Biochemist: The target is the VapC ribonuclease aq_1901 from Aquifex aeolicus.

Target sequence: MKLLDTTVLLDFLSGEEEKVETIEQFFEELSQKGEKLFVPEEVIIELVYFLEHGYKWEREDIYEVVETILNDELFNVELKPFIREAIKLYSKRQGTFLDCLKSVKAKKMGIKEVVSFGRRFKKLGFKTVNPYEES

Starting minibinder: MSRIARRSRRYEDRYLENMANPEKGQEIAANMVAIAKDWLAGKNDVSKDALLVFARQILPHVDDPEVKSLAAEVEAA

Here is the predicted structure of the unmutated complex.
């Protein structure tokens, strides 16, 4: 099993045709052998960042490509259930991808309150506790 | 067969094809500039190599000296 870095995913998704074809062939050869690629959580976070803020993909398109990665047996994605729920919340515009991911992890632990200066976690279902406000 | 291979070929909003549109290409180049400036200032922590991949994909399609200069500055950092 090999680790898949963000760089190869960016070339695969948005690179020139020759590079995309080379990477597609490499992925197909691994898939035919039954070999998997480990995809760290950090790589998904970074991919979403570049697709949204660099390449200006719409959230719906980012959702679809991340879902495709999650559903392909070639990829062994770290924390897959958390990422799947987080990208769904993200596509519904309930927050940034990172805030959605924090939310999913916190809910899994039974956490209901967020210590934060902002109120962006209210849409995600949390009570916000601002340390500068009166108790 | 890999579903991701089919998805990559079917993706309707291919950014490299959109780089032929001058307005879209300039917007993506401006985004690269903003991201690179933030990275150099320590304001984001994306990987250097991922930022360079993004920058190098843009360079052949946009005649923008700031993109080229910032890509070189990121590489040297």
């Amino acid at each position: 099993m090999k680790l898949l870095d963000t760089t190869v995913l960016l070339d695969f998704l948005s690179g020139e045709e020759e590079k995309v074809e080379t990477i597609e062939q490499f992925f197909e050869e691994l898939s035919q052998k039954g070999e998997k690629l480990f995809v760290p959580e950090e790589v998904i976070i970074e991919l979403v960042y570049f697709l949204e803020h660099g390449y200006k993909w719409e959230r719906e398109d980012i959702y679809e490509v991340v879902e495709t990665i999650l559903n392909d047996e070639l990829f062994n994605v770290e924390l897959k259930p958390f990422i799947r729920e987080a990208i769904k919340l993200y596509s519904k515009r309930q927050g940034t991808f990172l805030d959605c991911l924090k939310s999913v992890k916190a809910k899994k632990m039974g956490i209901k309150e967020v210590v934060s200066f902002g109120r962006r976690f209210k849409k995600l279902g949390f009570k916000t506790v601002n340390p500068y406000e009166e108790s | 067969m890999s579903r991701i291979a089919r998805r990559s070929r079917r993706y309707e909003d291919r950014y490299l094809e959109n780089m032929a549109n001058p307005e879209k290409g300039q917007e993506i180049a401006a985004n690269m500039v903003a991201i690179a400036k933030d990275w150099l200032a320590g304001k984001n922590d994306v990987s250097k190599d991922a930022l360079l991949v993004f920058a190098r994909q843009i360079l052949p399609h946009v005649d923008d000296p700031e993109v080229k200069s910032l890509a070189a500055e990121v590489e040297a950092a």

Structural biologist: Every structure and binding effect we discuss is computed, and none is measured.

Biochemist: Could M1S, R3F and R6L cost the binder some of its grip on the target?

Structural biologist: No, the predicted grip tightens, making this the parent, the design that further edits build on. In helix 1, F3 keeps arginine's backbone hydrogen bond to target D72 and adds packing against target F12, L13, T68, I69, D72 and F75. L6 meets target E64 and T68, where arginine had no lasting contact, while S1 only grazes the surface. Covering that largely hydrophobic patch probably helps, though no edit is isolated.

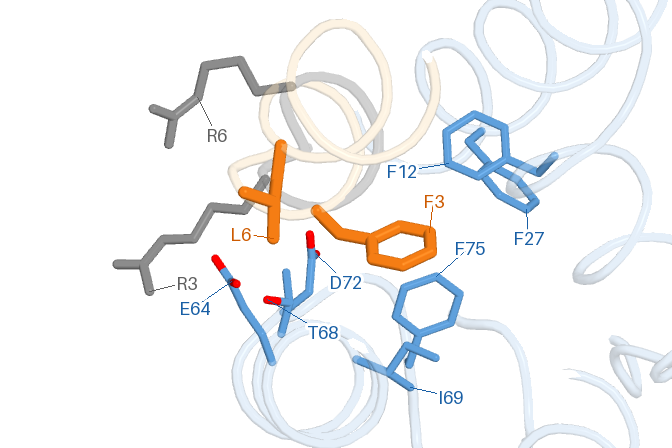
R3F and R6L near target F12, T68, I69 and F75, with old side chains gray, new ones orange and target residues blue. Dashes in these pictures mark polar contacts in a single prediction; the text goes by what most predictions agree on, which may be fewer bonds.

Biochemist: Do E12R and R14K make it stickier?

Structural biologist: Yes, it is predicted to be stickier, and both edits are kept. In helix 2, binder E12 sat near the similarly charged target E17. Arginine forms a salt bridge there and gains a backbone hydrogen bond with target L13, while K14 preserves the bridge to target D61. Turning repulsion into attraction plausibly contributes.

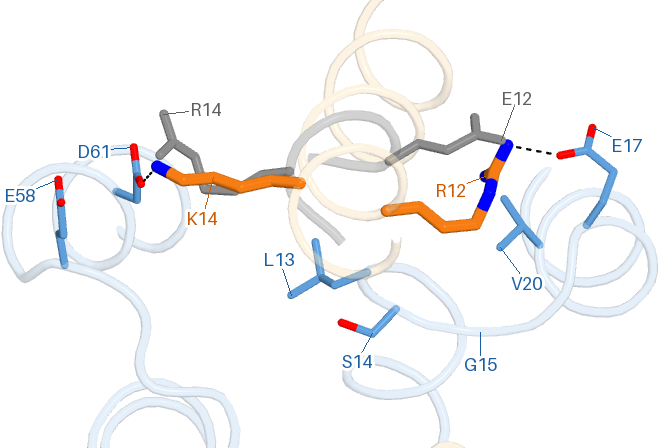
E12R and R14K with target L13, E17 and D61.

Biochemist: Weaker or stronger with Q57P?

Structural biologist: Much weaker in the prediction, so the parent stays. This helix 4 glutamine hydrogen-bonds to target D11, Y55 and the L10 backbone. Proline merely rests against target Y55, and it may also distort the helix.

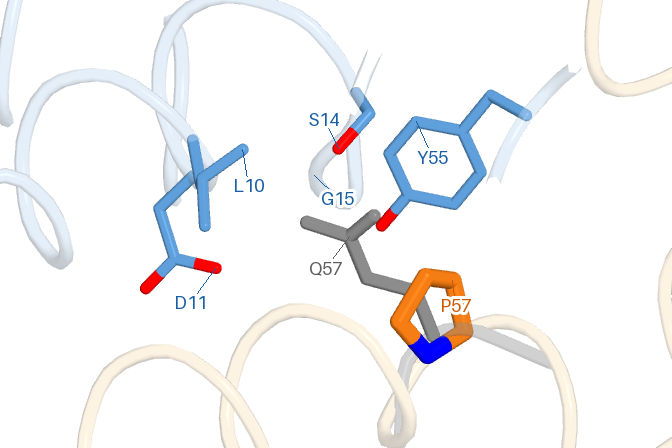
Q57P with target L10, D11 and Y55.

Biochemist: Could K14Q with S47Y loosen the grip?

Structural biologist: Yes, the modelled grip loosens greatly. Q14 gives up the salt bridge to target D61. In a binder loop, S47 holds target E46 through backbone and side-chain hydrogen bonds, whereas tyrosine only lies against it. Either loss could matter.

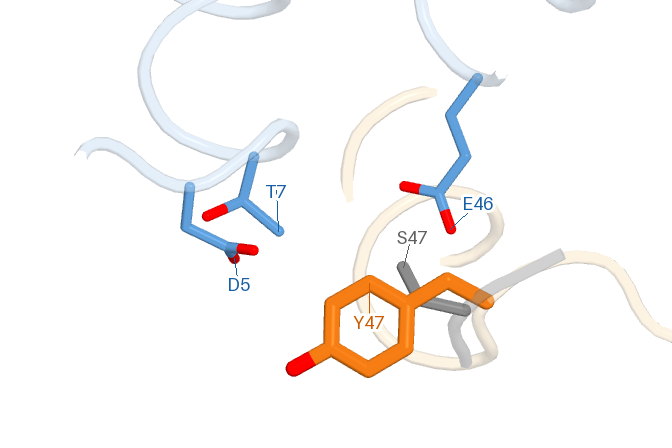
S47Y with target D5, T7 and E46.

Biochemist: Does H61R make the binder stickier?

Structural biologist: Yes, stickier by prediction, and it joins the parent. The helix 4 histidine had no stable partner, and arginine just brushes target E16. Positive charge may suit that acidic neighbor, but so faint a contact doesn't fully explain the gain.

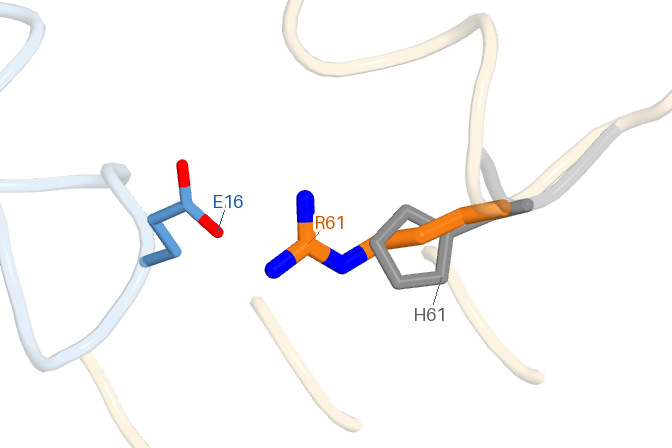
H61R with target E16.

Biochemist: Weaker or stronger with D49E, F54W and Q57K?

Structural biologist: Predicted binding is far weaker, and no reliable bound arrangement emerges. In the parent's helix 4, D49 skims target T7, F54 sits against target F50, G54 and Y55, and Q57 supplies hydrogen bonds. Tryptophan might crowd its site, but the cause is unresolved.

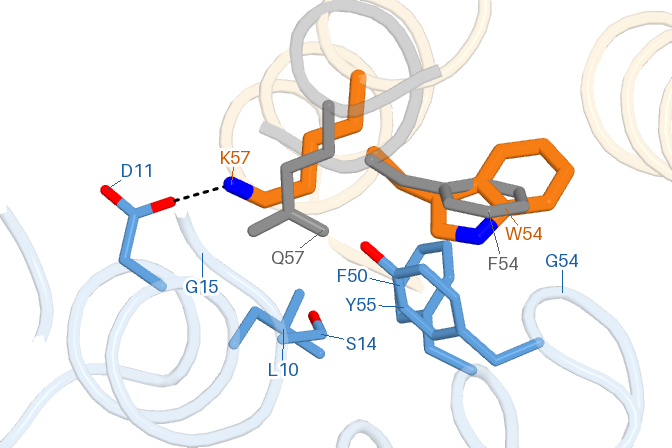
Q57K and F54W with target D11, F50, G54 and Y55.

Biochemist: Could A50V, V53N and F54M cost some grip?

Structural biologist: Yes, a great deal of the predicted grip. Binder V50 keeps alanine's contacts with target T6 and F50 and adds E46, while M54 retains phenylalanine's partners. N53 trades packing against target T7 and L10 for a hydrogen bond to target D11. Helix 4 may lose its close nonpolar fit, though no single edit can be blamed.

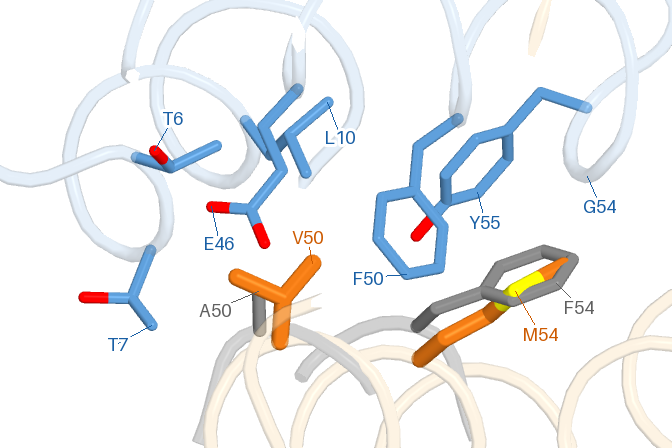
A50V and F54M with target T6, E46, F50 and Y55.

Biochemist: Is it stickier with R7G and Y15V?

Structural biologist: No, it is computed to be much less sticky. Glycine removes the loop arginine's contact with target T68. In helix 2, Y15 lies against target W57 and D61 and hydrogen-bonds to D61 and the E58 backbone. Valine touches target S14, Y55 and W57 but has no hydroxyl for those bonds, which may be part of the cost.

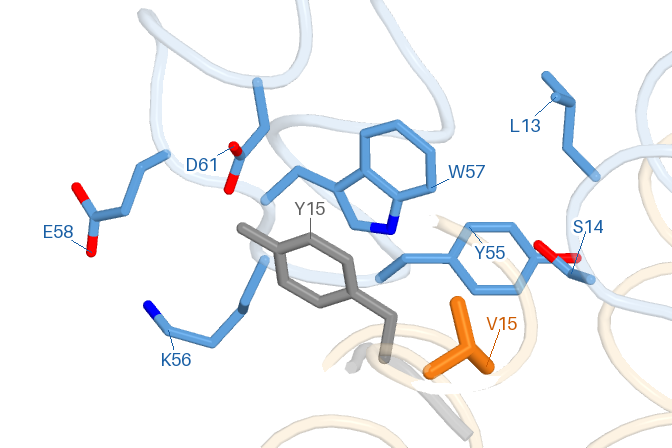
Y15V with target W57, E58 and D61.

Biochemist: Weaker or stronger with Q57N and P60A?

Structural biologist: Neither: predicted binding is about the same, and the parent stands. The shorter N57 still hydrogen-bonds to target D11 and Y55 but no longer to the L10 backbone. Further along helix 4, A60 meets target E16, where proline had no regular contact.

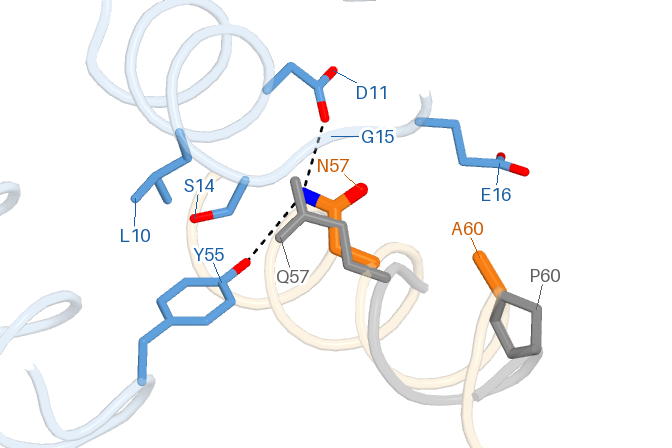
Q57N and P60A with target D11, E16 and Y55.

Biochemist: Could Q57N alone loosen the grip?

Structural biologist: Yes, the computed grip loosens sharply. Here asparagine bonds to target D11 and S14, losing glutamine's links to L10 and Y55. The comparison suggests that P60A compensated in the previous trial, perhaps by letting the helix settle differently.

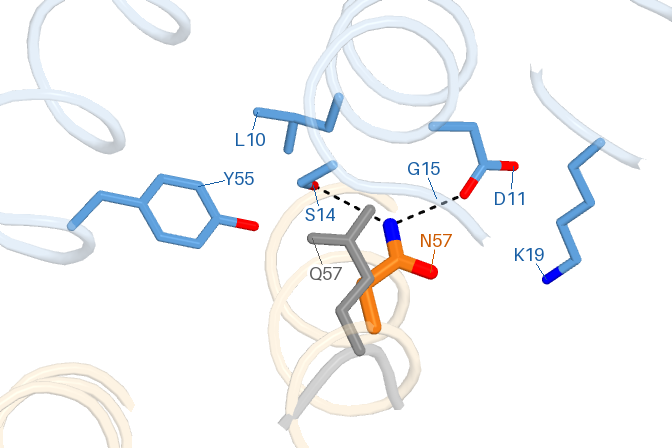
Q57N with target L10, D11, S14 and Y55.

Biochemist: Do A34S and E66D make it stickier?

Structural biologist: No, it is predicted to be about equally sticky, and neither is kept. These positions, in helices 3 and 5, make no sustained target contact before or after, which probably explains the indifference.

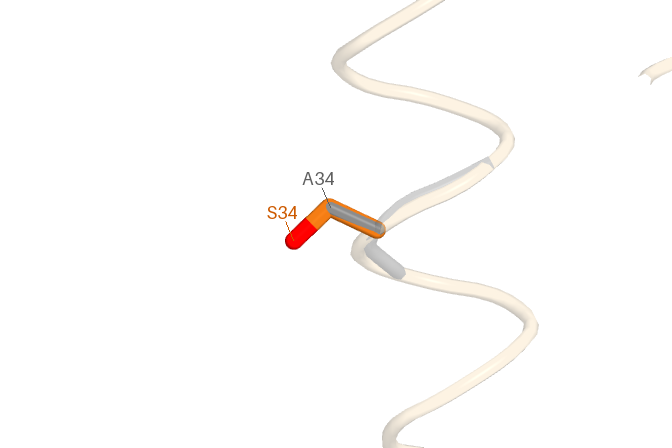
A34S, with no target residue close enough to draw.

Biochemist: Weaker or stronger with R12A and N31L?

Structural biologist: Far weaker, as modelled. A12 loses arginine's packing against target L13 and V20 and its hydrogen bond to the target F12 backbone. In helix 3, N31 bonds to the backbone of target H53 and G54, whereas leucine's side chain cannot and leans on target K56 instead. Both losses could contribute.

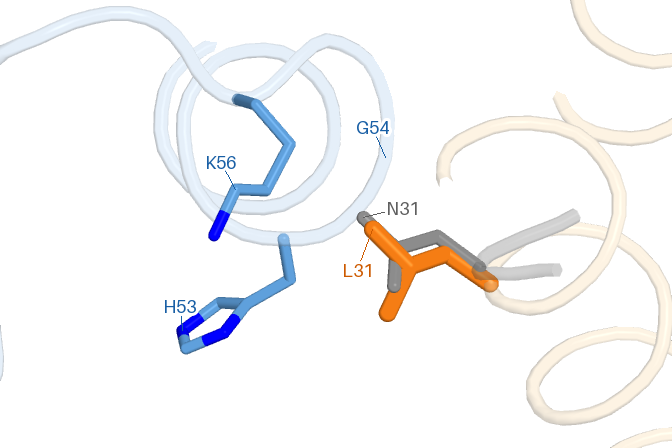
N31L with target H53, G54 and K56.

Biochemist: Could K14F, Y15F and S47L cost it grip?

Structural biologist: Yes, the expected grip falls steeply, and the binder cannot be placed with confidence. These edits remove the charge that pairs with target D61 and the hydroxyls that bond to target E58, D61 and E46. Nonpolar replacements presumably suit these acidic sites poorly.

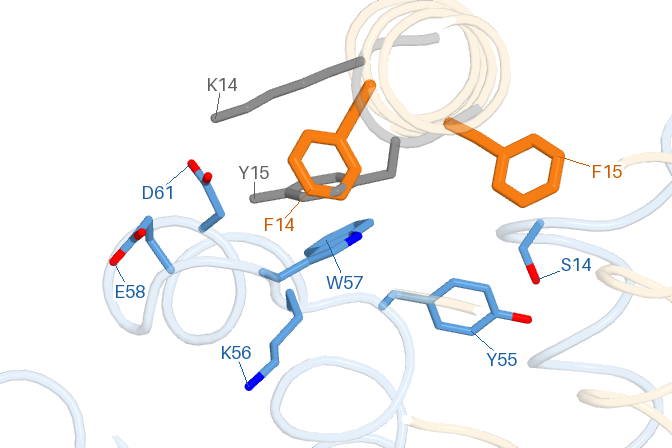
Y15F and K14F with target W57, E58 and D61.

Biochemist: Do R12L, A50Y and F54W make it stickier?

Structural biologist: No, far less sticky by prediction, again without a trustworthy complex. Leucine cannot supply arginine's hydrogen bond. Binder A50 and F54 both sit against target F50, so enlarging them together may overfill that space, but this is inference.

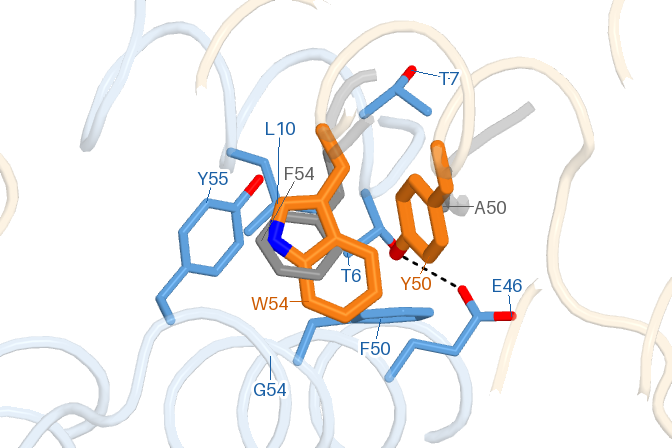
A50Y and F54W with target T6, F50 and Y55.

Biochemist: Weaker or stronger with R7G, N18Q and Q57N?

Structural biologist: Stronger in the prediction, and all three enter the parent. G7 drops the contact with target T68, position 18 in helix 2 stays clear of the target, and N57 again bonds to target D11 and S14. Those contacts don't explain the gain, especially as Q57N alone fared so poorly. Elsewhere, binder S2 engages target D72 and binder F3 reaches target L9, so perhaps glycine lets helix 1 reseat.

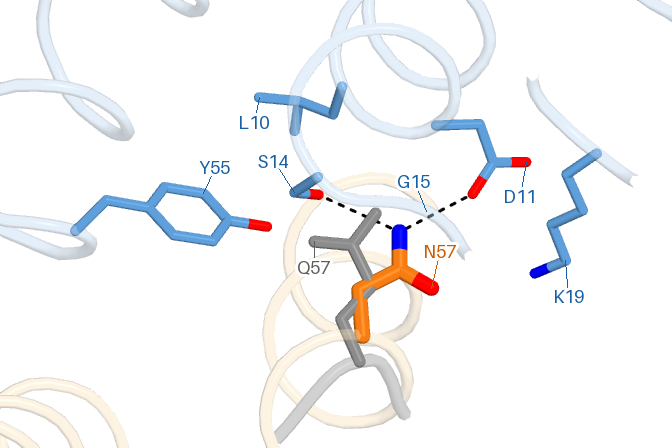
Q57N with target D11, S14 and Y55.

Biochemist: Could A50E loosen the grip?

Structural biologist: Yes, the modelled grip is far looser. Glutamate keeps alanine's packing against target T6 and F50 and even hydrogen-bonds to T6, but it brings negative charge close to target D5 and E46. Repulsion, and possibly bulk, seems to outweigh the new bond.

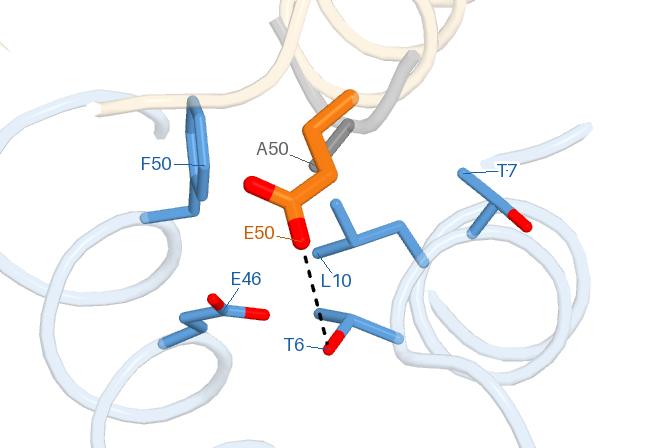
A50E with target T6, E46 and F50.

Biochemist: Is it stickier with Y11F and I35Y?

Structural biologist: No, it is predicted to be less sticky. In helix 2, F11 keeps tyrosine's packing against target W57, D61, E64 and V65. In helix 3, Y35 extends isoleucine's contact with target Y49 to F50, H53 and G54 and adds hydrogen bonds to the target backbone. However, binder S47 loses a bond to target E46 and binder A50 leaves target T6, so the larger ring may displace its neighbors.

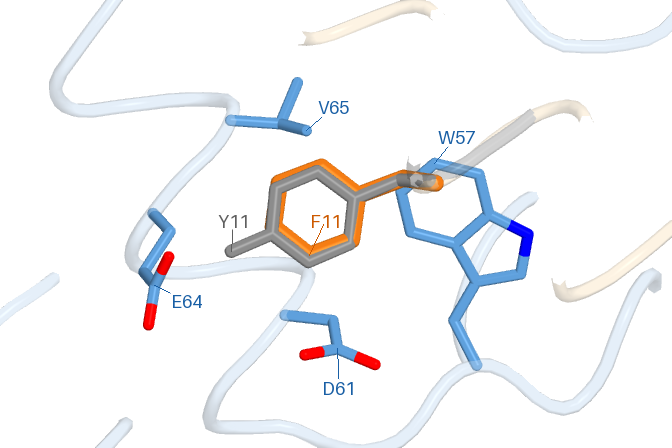
Y11F with target W57, D61, E64 and V65.

Biochemist: Weaker or stronger with R9Q, N31D and F54L?

Structural biologist: Much weaker, by computation. In helix 2, Q9 loses arginine's salt bridges to target E17 and E24. D31 exchanges the bonds to the target H53 and G54 backbone for a bridge to target K56, while L54 keeps phenylalanine's partners with a smaller surface. Any of these could contribute.

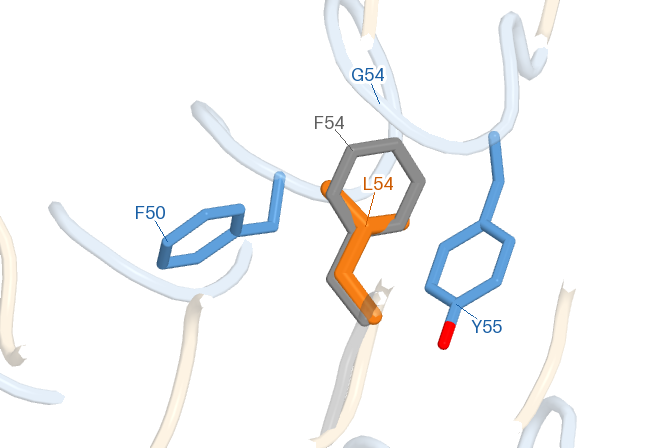
F54L with target F50, G54 and Y55.

Biochemist: Which design comes out best overall?

Structural biologist: The one carrying M1S, R3F, R6L, R7G, E12R, R14K, N18Q, Q57N and H61R. It is predicted to bind far better than the start, with a confidently modelled interface.

Final sequence: SSFIALGSRRYRDKYLEQMANPEKGQEIAANMVAIAKDWLAGKNDVSKDALLVFARNILPRVDDPEVKSLAAEVEAA

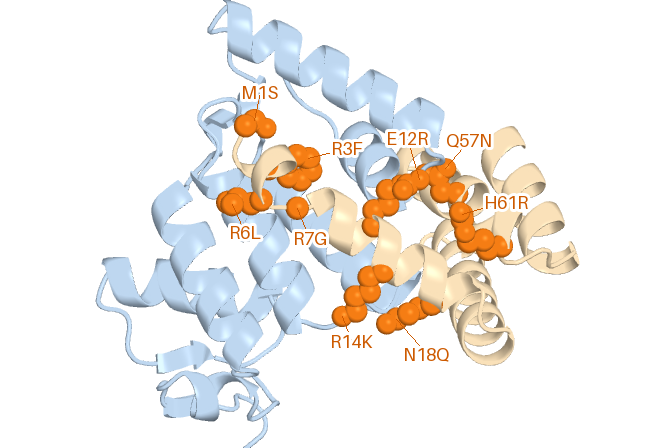
The final complex, with the target pale blue, the binder pale orange and side chains that differ from the start as orange spheres.

Biochemist: So what does this target want from a binder?

Structural biologist: The predictions favor hydrophobic packing in two areas. Binder F3 and I4 cover the patch around target F12 and F27, with binder L6 nearby. Against target T6, L10, F50 and Y55, the preferred helix 4 offers a small A50, a nonpolar V53 and an aromatic F54.

They also favor positive side chains facing the target's acids: R9 and R12 toward E17, R9 also toward E24, K14 toward D61, and R61 toward E16, a salt bridge in the final model. Binder Y11 and Y15 pack against target W57, and binder Y15, N31 and S47 provide hydrogen bonds that appear worth keeping, although most of this evidence comes from combined edits. Binder position 57 suits a hydrogen-bonding amide, with asparagine succeeding only alongside other changes.

On the binder, the predictions disfavor glutamate at 50, proline at 57, combinations that enlarge 35, 47, 50 or 54, and those that strip polar anchors in exchange for nonpolar contact.